Engineer: The binder covers a surface where helices bearing acidic residues and histidines meet a loop rich in proline and other hydrophobic residues. The target is a fungal methyltransferase domain-containing protein: MASSPPAGSEPATEAPTPAPVPVTLEADDPEALIDDGDSALGSEPGSSTTSLASSITRYRIENGRTYHAYKDGKYAYPNDDMEQERLDLQHHICSLTFDGKLFTAPIEADKIERVLDVGCGTGIWTTDFADEYPQATVLGIDLSPIQPMFTPPNAIFQVDDLEEEWTFDDNEAFDFIHARMMTGSLGDWDRFFDQAWNNLKPGGYIELLDILLPVSCADDTLKPDSALLKWSQLLLEGSIIAGRDLNSALTCKEKLEKRGFQGVHQAIYKWPGNRWPKNAKAKEIGMWHQENLTSGLMGLSVAIFTRLLGWNVEELELFLVDVRREMKDTSIHAYWSIYSHYAQKPLEA

The starting design, our first baseline, is an 89-residue minibinder: MTDDDEELIELGLDVIARAYERHRDDDEPVVIQVDKEVGGRQYRLAHEFDPSDDLVDILEAAAAELIVTLRRRGRSRATLEAGRSGRRR

Predicted complex (target, then binder):
Amino acid sequence: MASSPPAGSEPATEAPTPAPVPVTLEADDPEALIDDGDSALGSEPGSSTTSLASSITRYRIENGRTYHAYKDGKYAYPNDDMEQERLDLQHHICSLTFDGKLFTAPIEADKIERVLDVGCGTGIWTTDFADEYPQATVLGIDLSPIQPMFTPPNAIFQVDDLEEEWTFDDNEAFDFIHARMMTGSLGDWDRFFDQAWNNLKPGGYIELLDILLPVSCADDTLKPDSALLKWSQLLLEGSIIAGRDLNSALTCKEKLEKRGFQGVHQAIYKWPGNRWPKNAKAKEIGMWHQENLTSGLMGLSVAIFTRLLGWNVEELELFLVDVRREMKDTSIHAYWSIYSHYAQKPLEA
Amino acid sequence: MTDDDEELIELGLDVIARAYERHRDDDEPVVIQVDKEVGGRQYRLAHEFDPSDDLVDILEAAAAELIVTLRRRGRSRATLEAGRSGRRR
Repeated sequence: MASSPPAGSEPATEAPTPAPVPVTLEADDPEALIDDGDSALGSEPGSSTTSLASSITRYRIENGRTYHAYKDGKYAYPNDDMEQERLDLQHHICSLTFDGKLFTAPIEADKIERVLDVGCGTGIWTTDFADEYPQATVLGIDLSPIQPMFTPPNAIFQVDDLEEEWTFDDNEAFDFIHARMMTGSLGDWDRFFDQAWNNLKPGGYIELLDILLPVSCADDTLKPDSALLKWSQLLLEGSIIAGRDLNSALTCKEKLEKRGFQGVHQAIYKWPGNRWPKNAKAKEIGMWHQENLTSGLMGLSVAIFTRLLGWNVEELELFLVDVRREMKDTSIHAYWSIYSHYAQKPLEA
Repeated sequence: MTDDDEELIELGLDVIARAYERHRDDDEPVVIQVDKEVGGRQYRLAHEFDPSDDLVDILEAAAAELIVTLRRRGRSRATLEAGRSGRRR
């Protein structure tokens, strides 16, 4: 069930529910869960930091400038280096979830001409897609100016606010609109889907992948008084107060159907909160998800807790100590549901 | 880092340095968008800098961003290929 089903085997109209048979995650033996800190990716590209050092050193010698000026931070790296690393981890987890596929919608890939990547983040999905489909133009849009410097020539990046009116020309409709982890980022999903509909070609696909809060647990190891559970519930509560609900995945299928999208498909994946599962793929996802959550914990929490829930920062810091401890506790069999949807704009639209 | 990655870094820094020399007296930020071929593949350099800043600082910041970008692509590529090649489980 970790593998995506064959794209062409599912009816386009009435069976949105070849929805995956839920995979029940079994906990690993406690002894196997002793943290040894070893599970970086199993393979790493042949990175050469020596070559980098040589390039920078040679440039400095030739231009007579001190190495120290760069190290002093006179040019800021993107202010959100930690957030960029978190987004890269998230992309890695998404890649594991889809077994290396960039999308699951049953698109005739050799005929894709125009693709929109909504909320592209670091742009890594945009560039991976552009690399794989050089005949297509892939447009990545995000509020943040963290797009990559080197891209395939068919990848285009724009800094824009997707909650404003989309200003694409009428003759620039898309074959595919991809939106990953936009939950919590949009206040008006109906407007988003209206704009996506208006900018898809007849026969075009939309695909979305979003995490659902609050955290879940299939057994009784996540106690009602758990700090982890409370943290997740409060994040959802605050998101609702902000009008940017972190449970937006629950209405995605309905909103797609309301607009006349056909073949609406839903698949639900599970991301464990740590390496507690016995299944090797789930354990690997959980290990990376734990790192993703713990490294970004204050950043994920501070705005909602302080501005929307009225906590002071010291109160939050103390609470997050307990949350971080529980995130690491493999006796707590917590997971998040990850909702995948795709749907097709009718050919006659 | 591959040899192609090192070549991309050198080419990118050269493009930026030449743009700096052409525009060093400009009041507005310099925007670069150029295509280069390395290892049989096409790449687009997109970059923006303030020409009033010191050239060494501009080049060092650009090199850091180029390295991050190339590492990210390499890591993502390895993940996708591993999932597709049946390295599963």

Analyst: Every structure and binding effect discussed here is predicted, not measured. The binder lays its second strand along that loop and its second helix across the target's helices. All substitutions are in the binder.

Engineer: What does Met1Thr/Leu59Asn do?

Analyst: It underperforms in silico. Met1, at the binder's terminus, only grazes target Gly46, and Leu59 in the second helix has no lasting target contact, yet the design finds no reliable pose. The polar asparagine might disturb the binder's fold, but neither substitution is isolated.

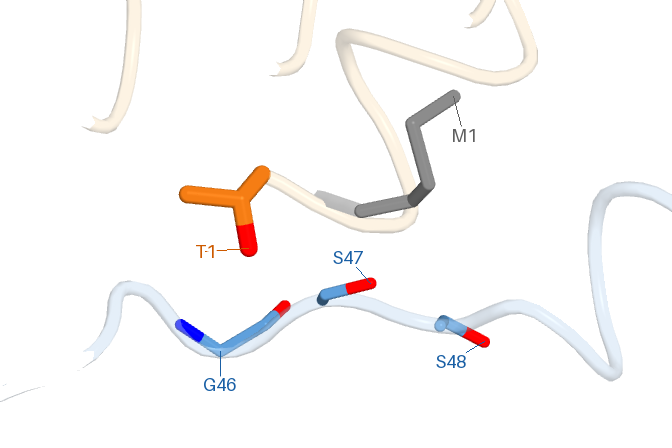
Met1Thr is overlaid on the earlier pose near target Gly46, Ser47 and Ser48, with the old side chain gray, the new one orange and target residues blue. Here and below, any dashes link polar atoms that lie close in one sampled model; the description keeps to bonds found in a majority of the models.

Engineer: And Gln42Val, in the second strand?

Analyst: Predicted stability is essentially unchanged, so the baseline stays. The pose shifts, but either side chain rests against target Pro153, suggesting that this contact needs no amide.

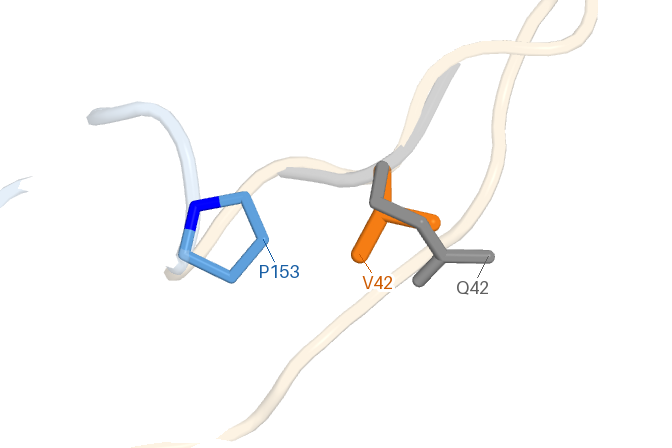
Gln42Val is shown beside target Pro153.

Engineer: How about Gly74Arg, in the second helix?

Analyst: It ties with the baseline in silico and is not kept. Although the binder moves, neither residue steadily engages the target.

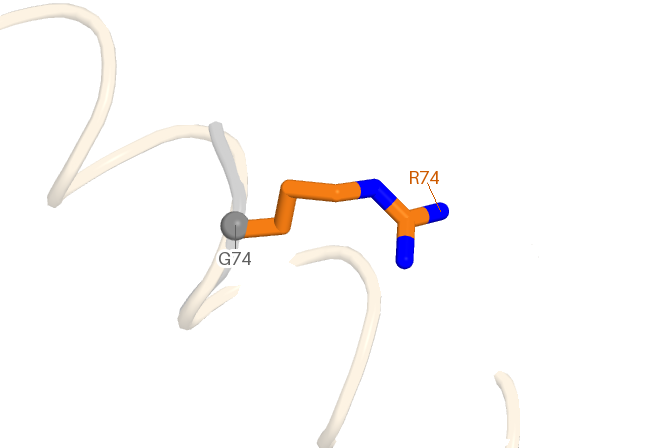
Gly74Arg is shown with no target residue close enough to draw.

Engineer: What about its neighbour, with Arg73Tyr?

Analyst: The computed result is level, leaving the baseline in place. Arginine forms a salt bridge with target Asp131 and touches Pro152. Tyrosine instead lies against target Ile124, Thr127 and Phe150, hydrogen-bonding to the Phe150 backbone, while binder Arg72 loses its hydrogen bond to target Gln84. The new packing may offset the polar losses.

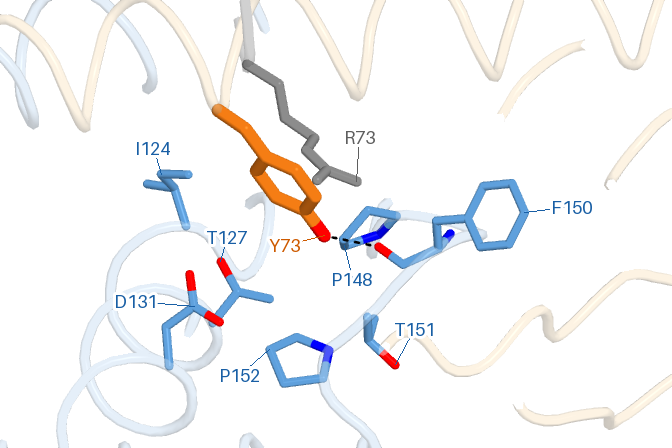
Arg73Tyr is shown among target Ile124, Thr127, Asp131, Phe150 and Pro152.

Engineer: And Arg73Asn?

Analyst: That is predicted to destabilize the complex. Arginine's contacts go, and no convincing pose remains. Since tyrosine is tolerated, the position probably needs reach and packing surface more than charge.

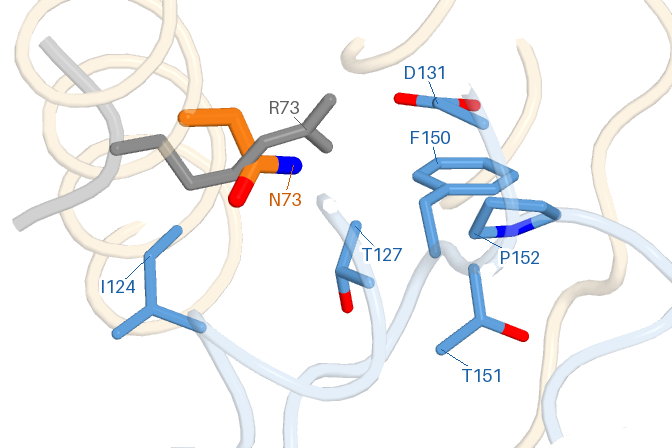
Arg73Asn is shown near target Asp131, Phe150 and Pro152.

Engineer: How does Leu8Trp/Arg84Met fare?

Analyst: The pair underperforms in silico, with no dependable pose. Leu8, in the first helix, normally touches target Phe150. Arg84, late in the second, hydrogen-bonds to the backbone of target Gly100 and pairs with Glu132. Added bulk, lost charge or both could be responsible.

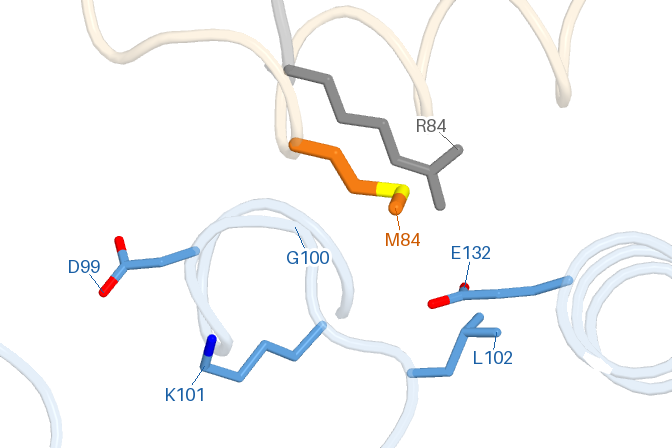
Arg84Met is shown near target Asp99, Gly100 and Glu132.

Engineer: What happens with Leu66Met, in the second helix?

Analyst: It is predicted to stabilize the complex and becomes the baseline. Methionine keeps leucine's contacts with target Met149 and Phe150, and binder Leu70 now reaches Phe150 too. A flexible, unbranched chain may let this hydrophobic cluster settle more snugly.

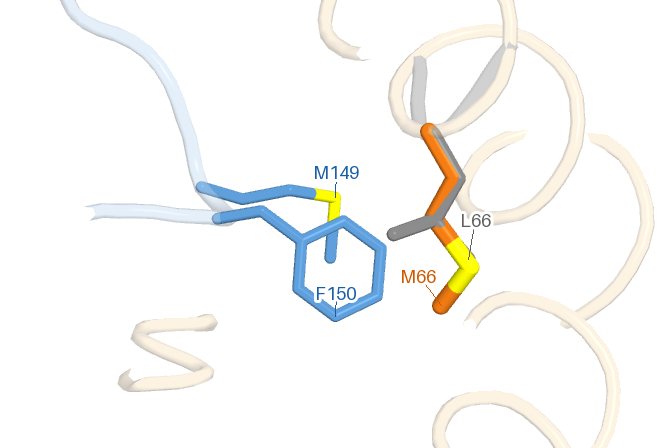
Leu66Met is shown with target Met149 and Phe150.

Engineer: And Glu65Lys, next door?

Analyst: In silico it underperforms the new baseline. Both residues touch target Met149, and lysine adds a hydrogen bond to the Gln147 backbone. However, the pose shifts and binder Thr79 leaves target Ser95 and Leu96, so a local gain seems to cost packing farther along the helix.

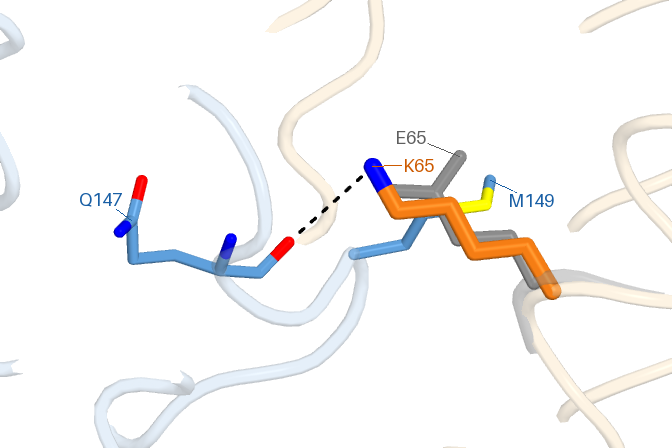
Glu65Lys is shown with target Gln147 and Met149.

Engineer: What does Ala46Asn do in the second strand?

Analyst: It outperforms in silico and joins Leu66Met in the baseline. Alanine offers only a backbone hydrogen bond to target Met149. Asparagine retains it, packs against target Gln147, and hydrogen-bonds to Thr151 and the Pro148 backbone, so its amide appears to suit the loop's polar groups. As the pose adjusts, binder Thr69 meets target Phe150 and binder Arg77 pairs with target Asp131, though binder Thr79 loses target Leu96.

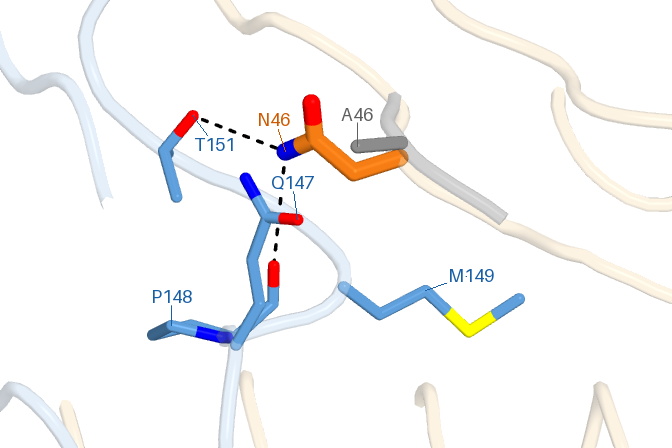
Ala46Asn is shown with target Gln147, Pro148, Met149 and Thr151.

Engineer: What about Leu8Trp alone?

Analyst: A less stable complex is predicted. Tryptophan still touches target Phe150, but the binder shifts. Its Tyr43 and Asn46 gain loop contacts, while its Arg44 loses packing and a hydrogen bond with target Pro153. The larger ring may displace the strand, and could have contributed to the earlier pair's result.

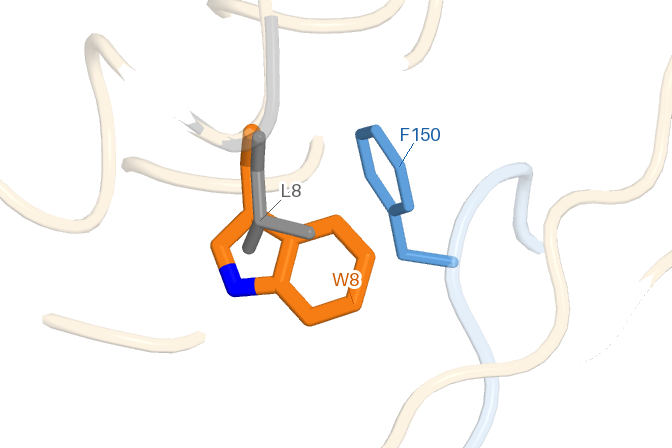
Leu8Trp is shown beside target Phe150.

Engineer: How does Arg72Trp do, in the second helix?

Analyst: It underperforms by a wide margin in silico. Arginine forms a salt bridge with target Asp88 and lies against Thr122 and Ile124. Tryptophan touches target Gln84 and Asp88 but cannot pair charges, and in the shifted pose binder Arg73 loses target Thr127.

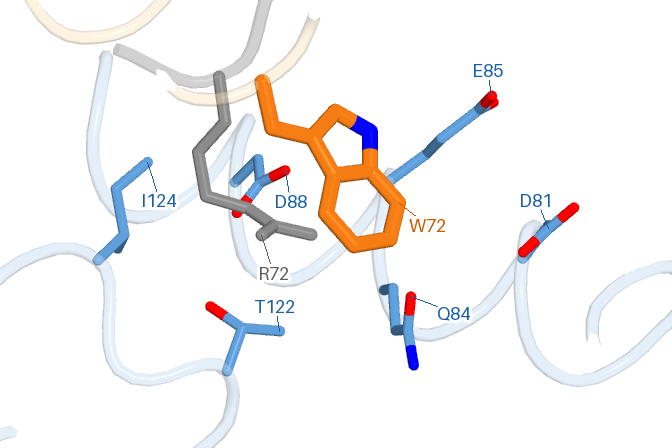
Arg72Trp is shown among target Gln84, Asp88, Thr122 and Ile124.

Engineer: And Arg72Thr?

Analyst: It is also predicted to destabilize the complex, though less severely. Threonine hydrogen-bonds to target Asp88 and retains Ile124, but gives up the salt bridge and Thr122. A small polar group apparently replaces only part of what a long, positive one supplies.

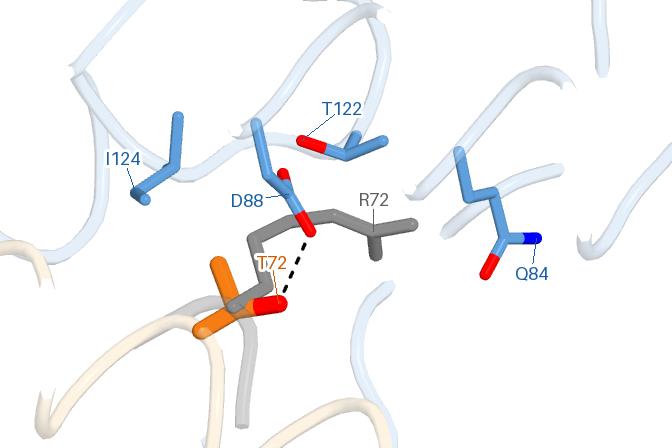
Arg72Thr is shown among target Gln84, Asp88, Thr122 and Ile124.

Engineer: What comes of Gln42Val/Ala64Asp?

Analyst: This design outperforms in silico, and both substitutions enter the baseline. The pose shifts, but binder position 42 still touches target Pro153, and position 64 in the second helix has no steady partner before or after. These contacts do not explain the gain. Gln42Val alone is neutral on the starting design, which hints at Ala64Asp or the combination.

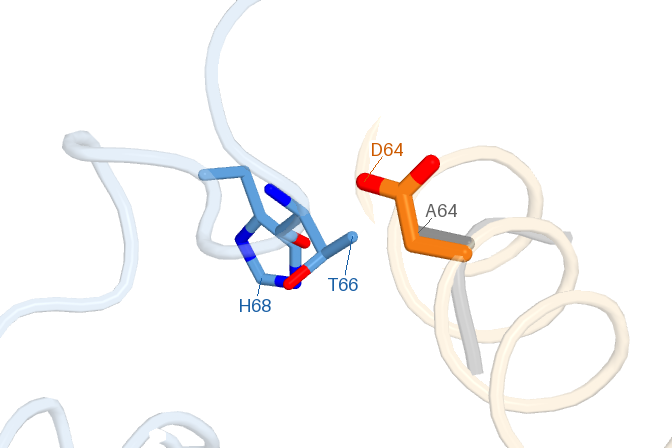
Ala64Asp is shown near target Thr66 and His68.

Engineer: And Leu45Val/Ala61Lys?

Analyst: It matches the baseline in silico and is not carried forward. In the strand, the shorter valine keeps target Phe150 but loses Met149, and binder Tyr43 leaves Phe150. Helix position 61 has no stable target contact either way, while binder Glu60 gains a salt bridge with target Arg60, possibly compensating.

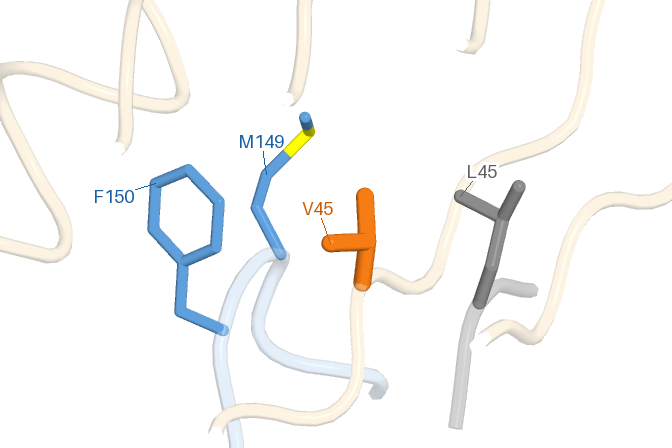
Leu45Val is shown with target Met149 and Phe150.

Engineer: How about Asp53Tyr/Arg72Ala?

Analyst: It is predicted to destabilize the complex greatly. Binder loop residue Asp53 loses its salt bridge to target Lys74, as does binder Arg72 to target Asp88. In a different pose, the tyrosine meets target Tyr75 and the alanine target Tyr59. Losing Arg72 is a plausible cause, given the other designs there, but Asp53Tyr may contribute.

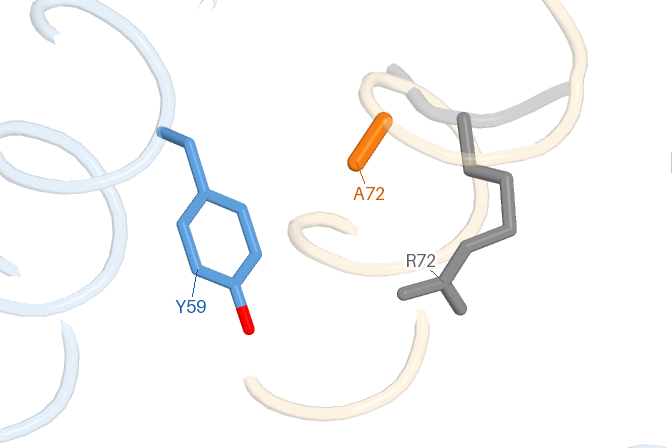
Arg72Ala is shown beside target Tyr59.

Engineer: What does Arg44Leu/Ser76Lys do?

Analyst: It underperforms heavily in silico, leaving no trustworthy pose. Arg44 in the strand pairs backbones with target Thr151 and touches Pro153. Ser76 in the second helix hydrogen-bonds to target His91 and Asp128 and rests on Ile124. Lysine may be too long for that spot, but the two effects cannot be separated.

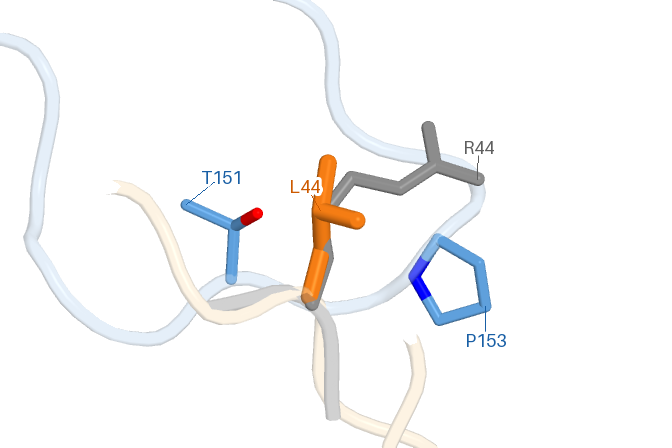
Arg44Leu is overlaid on the earlier pose near target Thr151 and Pro153.

Engineer: Which design is best overall?

Analyst: Gln42Val/Ala46Asn/Ala64Asp/Leu66Met, which far outperforms the start in silico and has a confidently predicted interface: MTDDDEELIELGLDVIARAYERHRDDDEPVVIQVDKEVGGRVYRLNHEFDPSDDLVDILEAAADEMIVTLRRRGRSRATLEAGRSGRRR

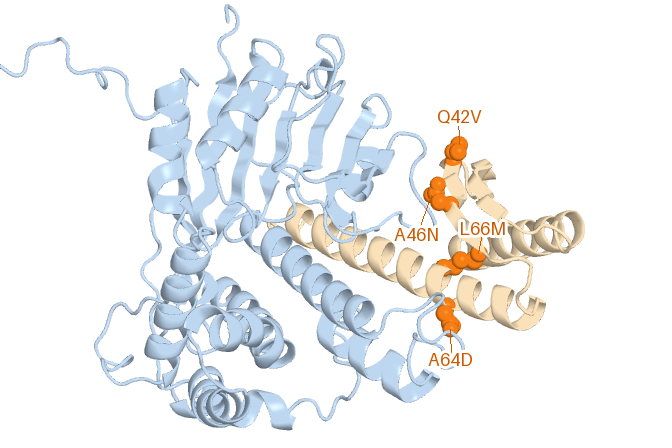
The whole final complex is shown with the target pale blue, the binder pale orange and side chains that differ from the start as orange spheres.

Engineer: So what does this target want from a binder?

Analyst: Around target Met149 and Phe150, the predictions favor hydrophobic packing from binder Leu8, Leu45, Met66 and Leu70. They also favor a strand paired with that loop's backbone, with asparagine at binder position 46 adding hydrogen bonds.

Along the binder's second helix, they favor arginine at 72 facing target Asp88, and a large side chain, arginine or tyrosine, at 73. Binder Ser76 and Arg84 make polar contacts that look worth keeping, though neither is changed alone.

They disfavor replacing binder Arg72, or placing tryptophan at 8, lysine at 65 or asparagine at 73. A new contact needs weighing against whatever a shifted pose loses elsewhere.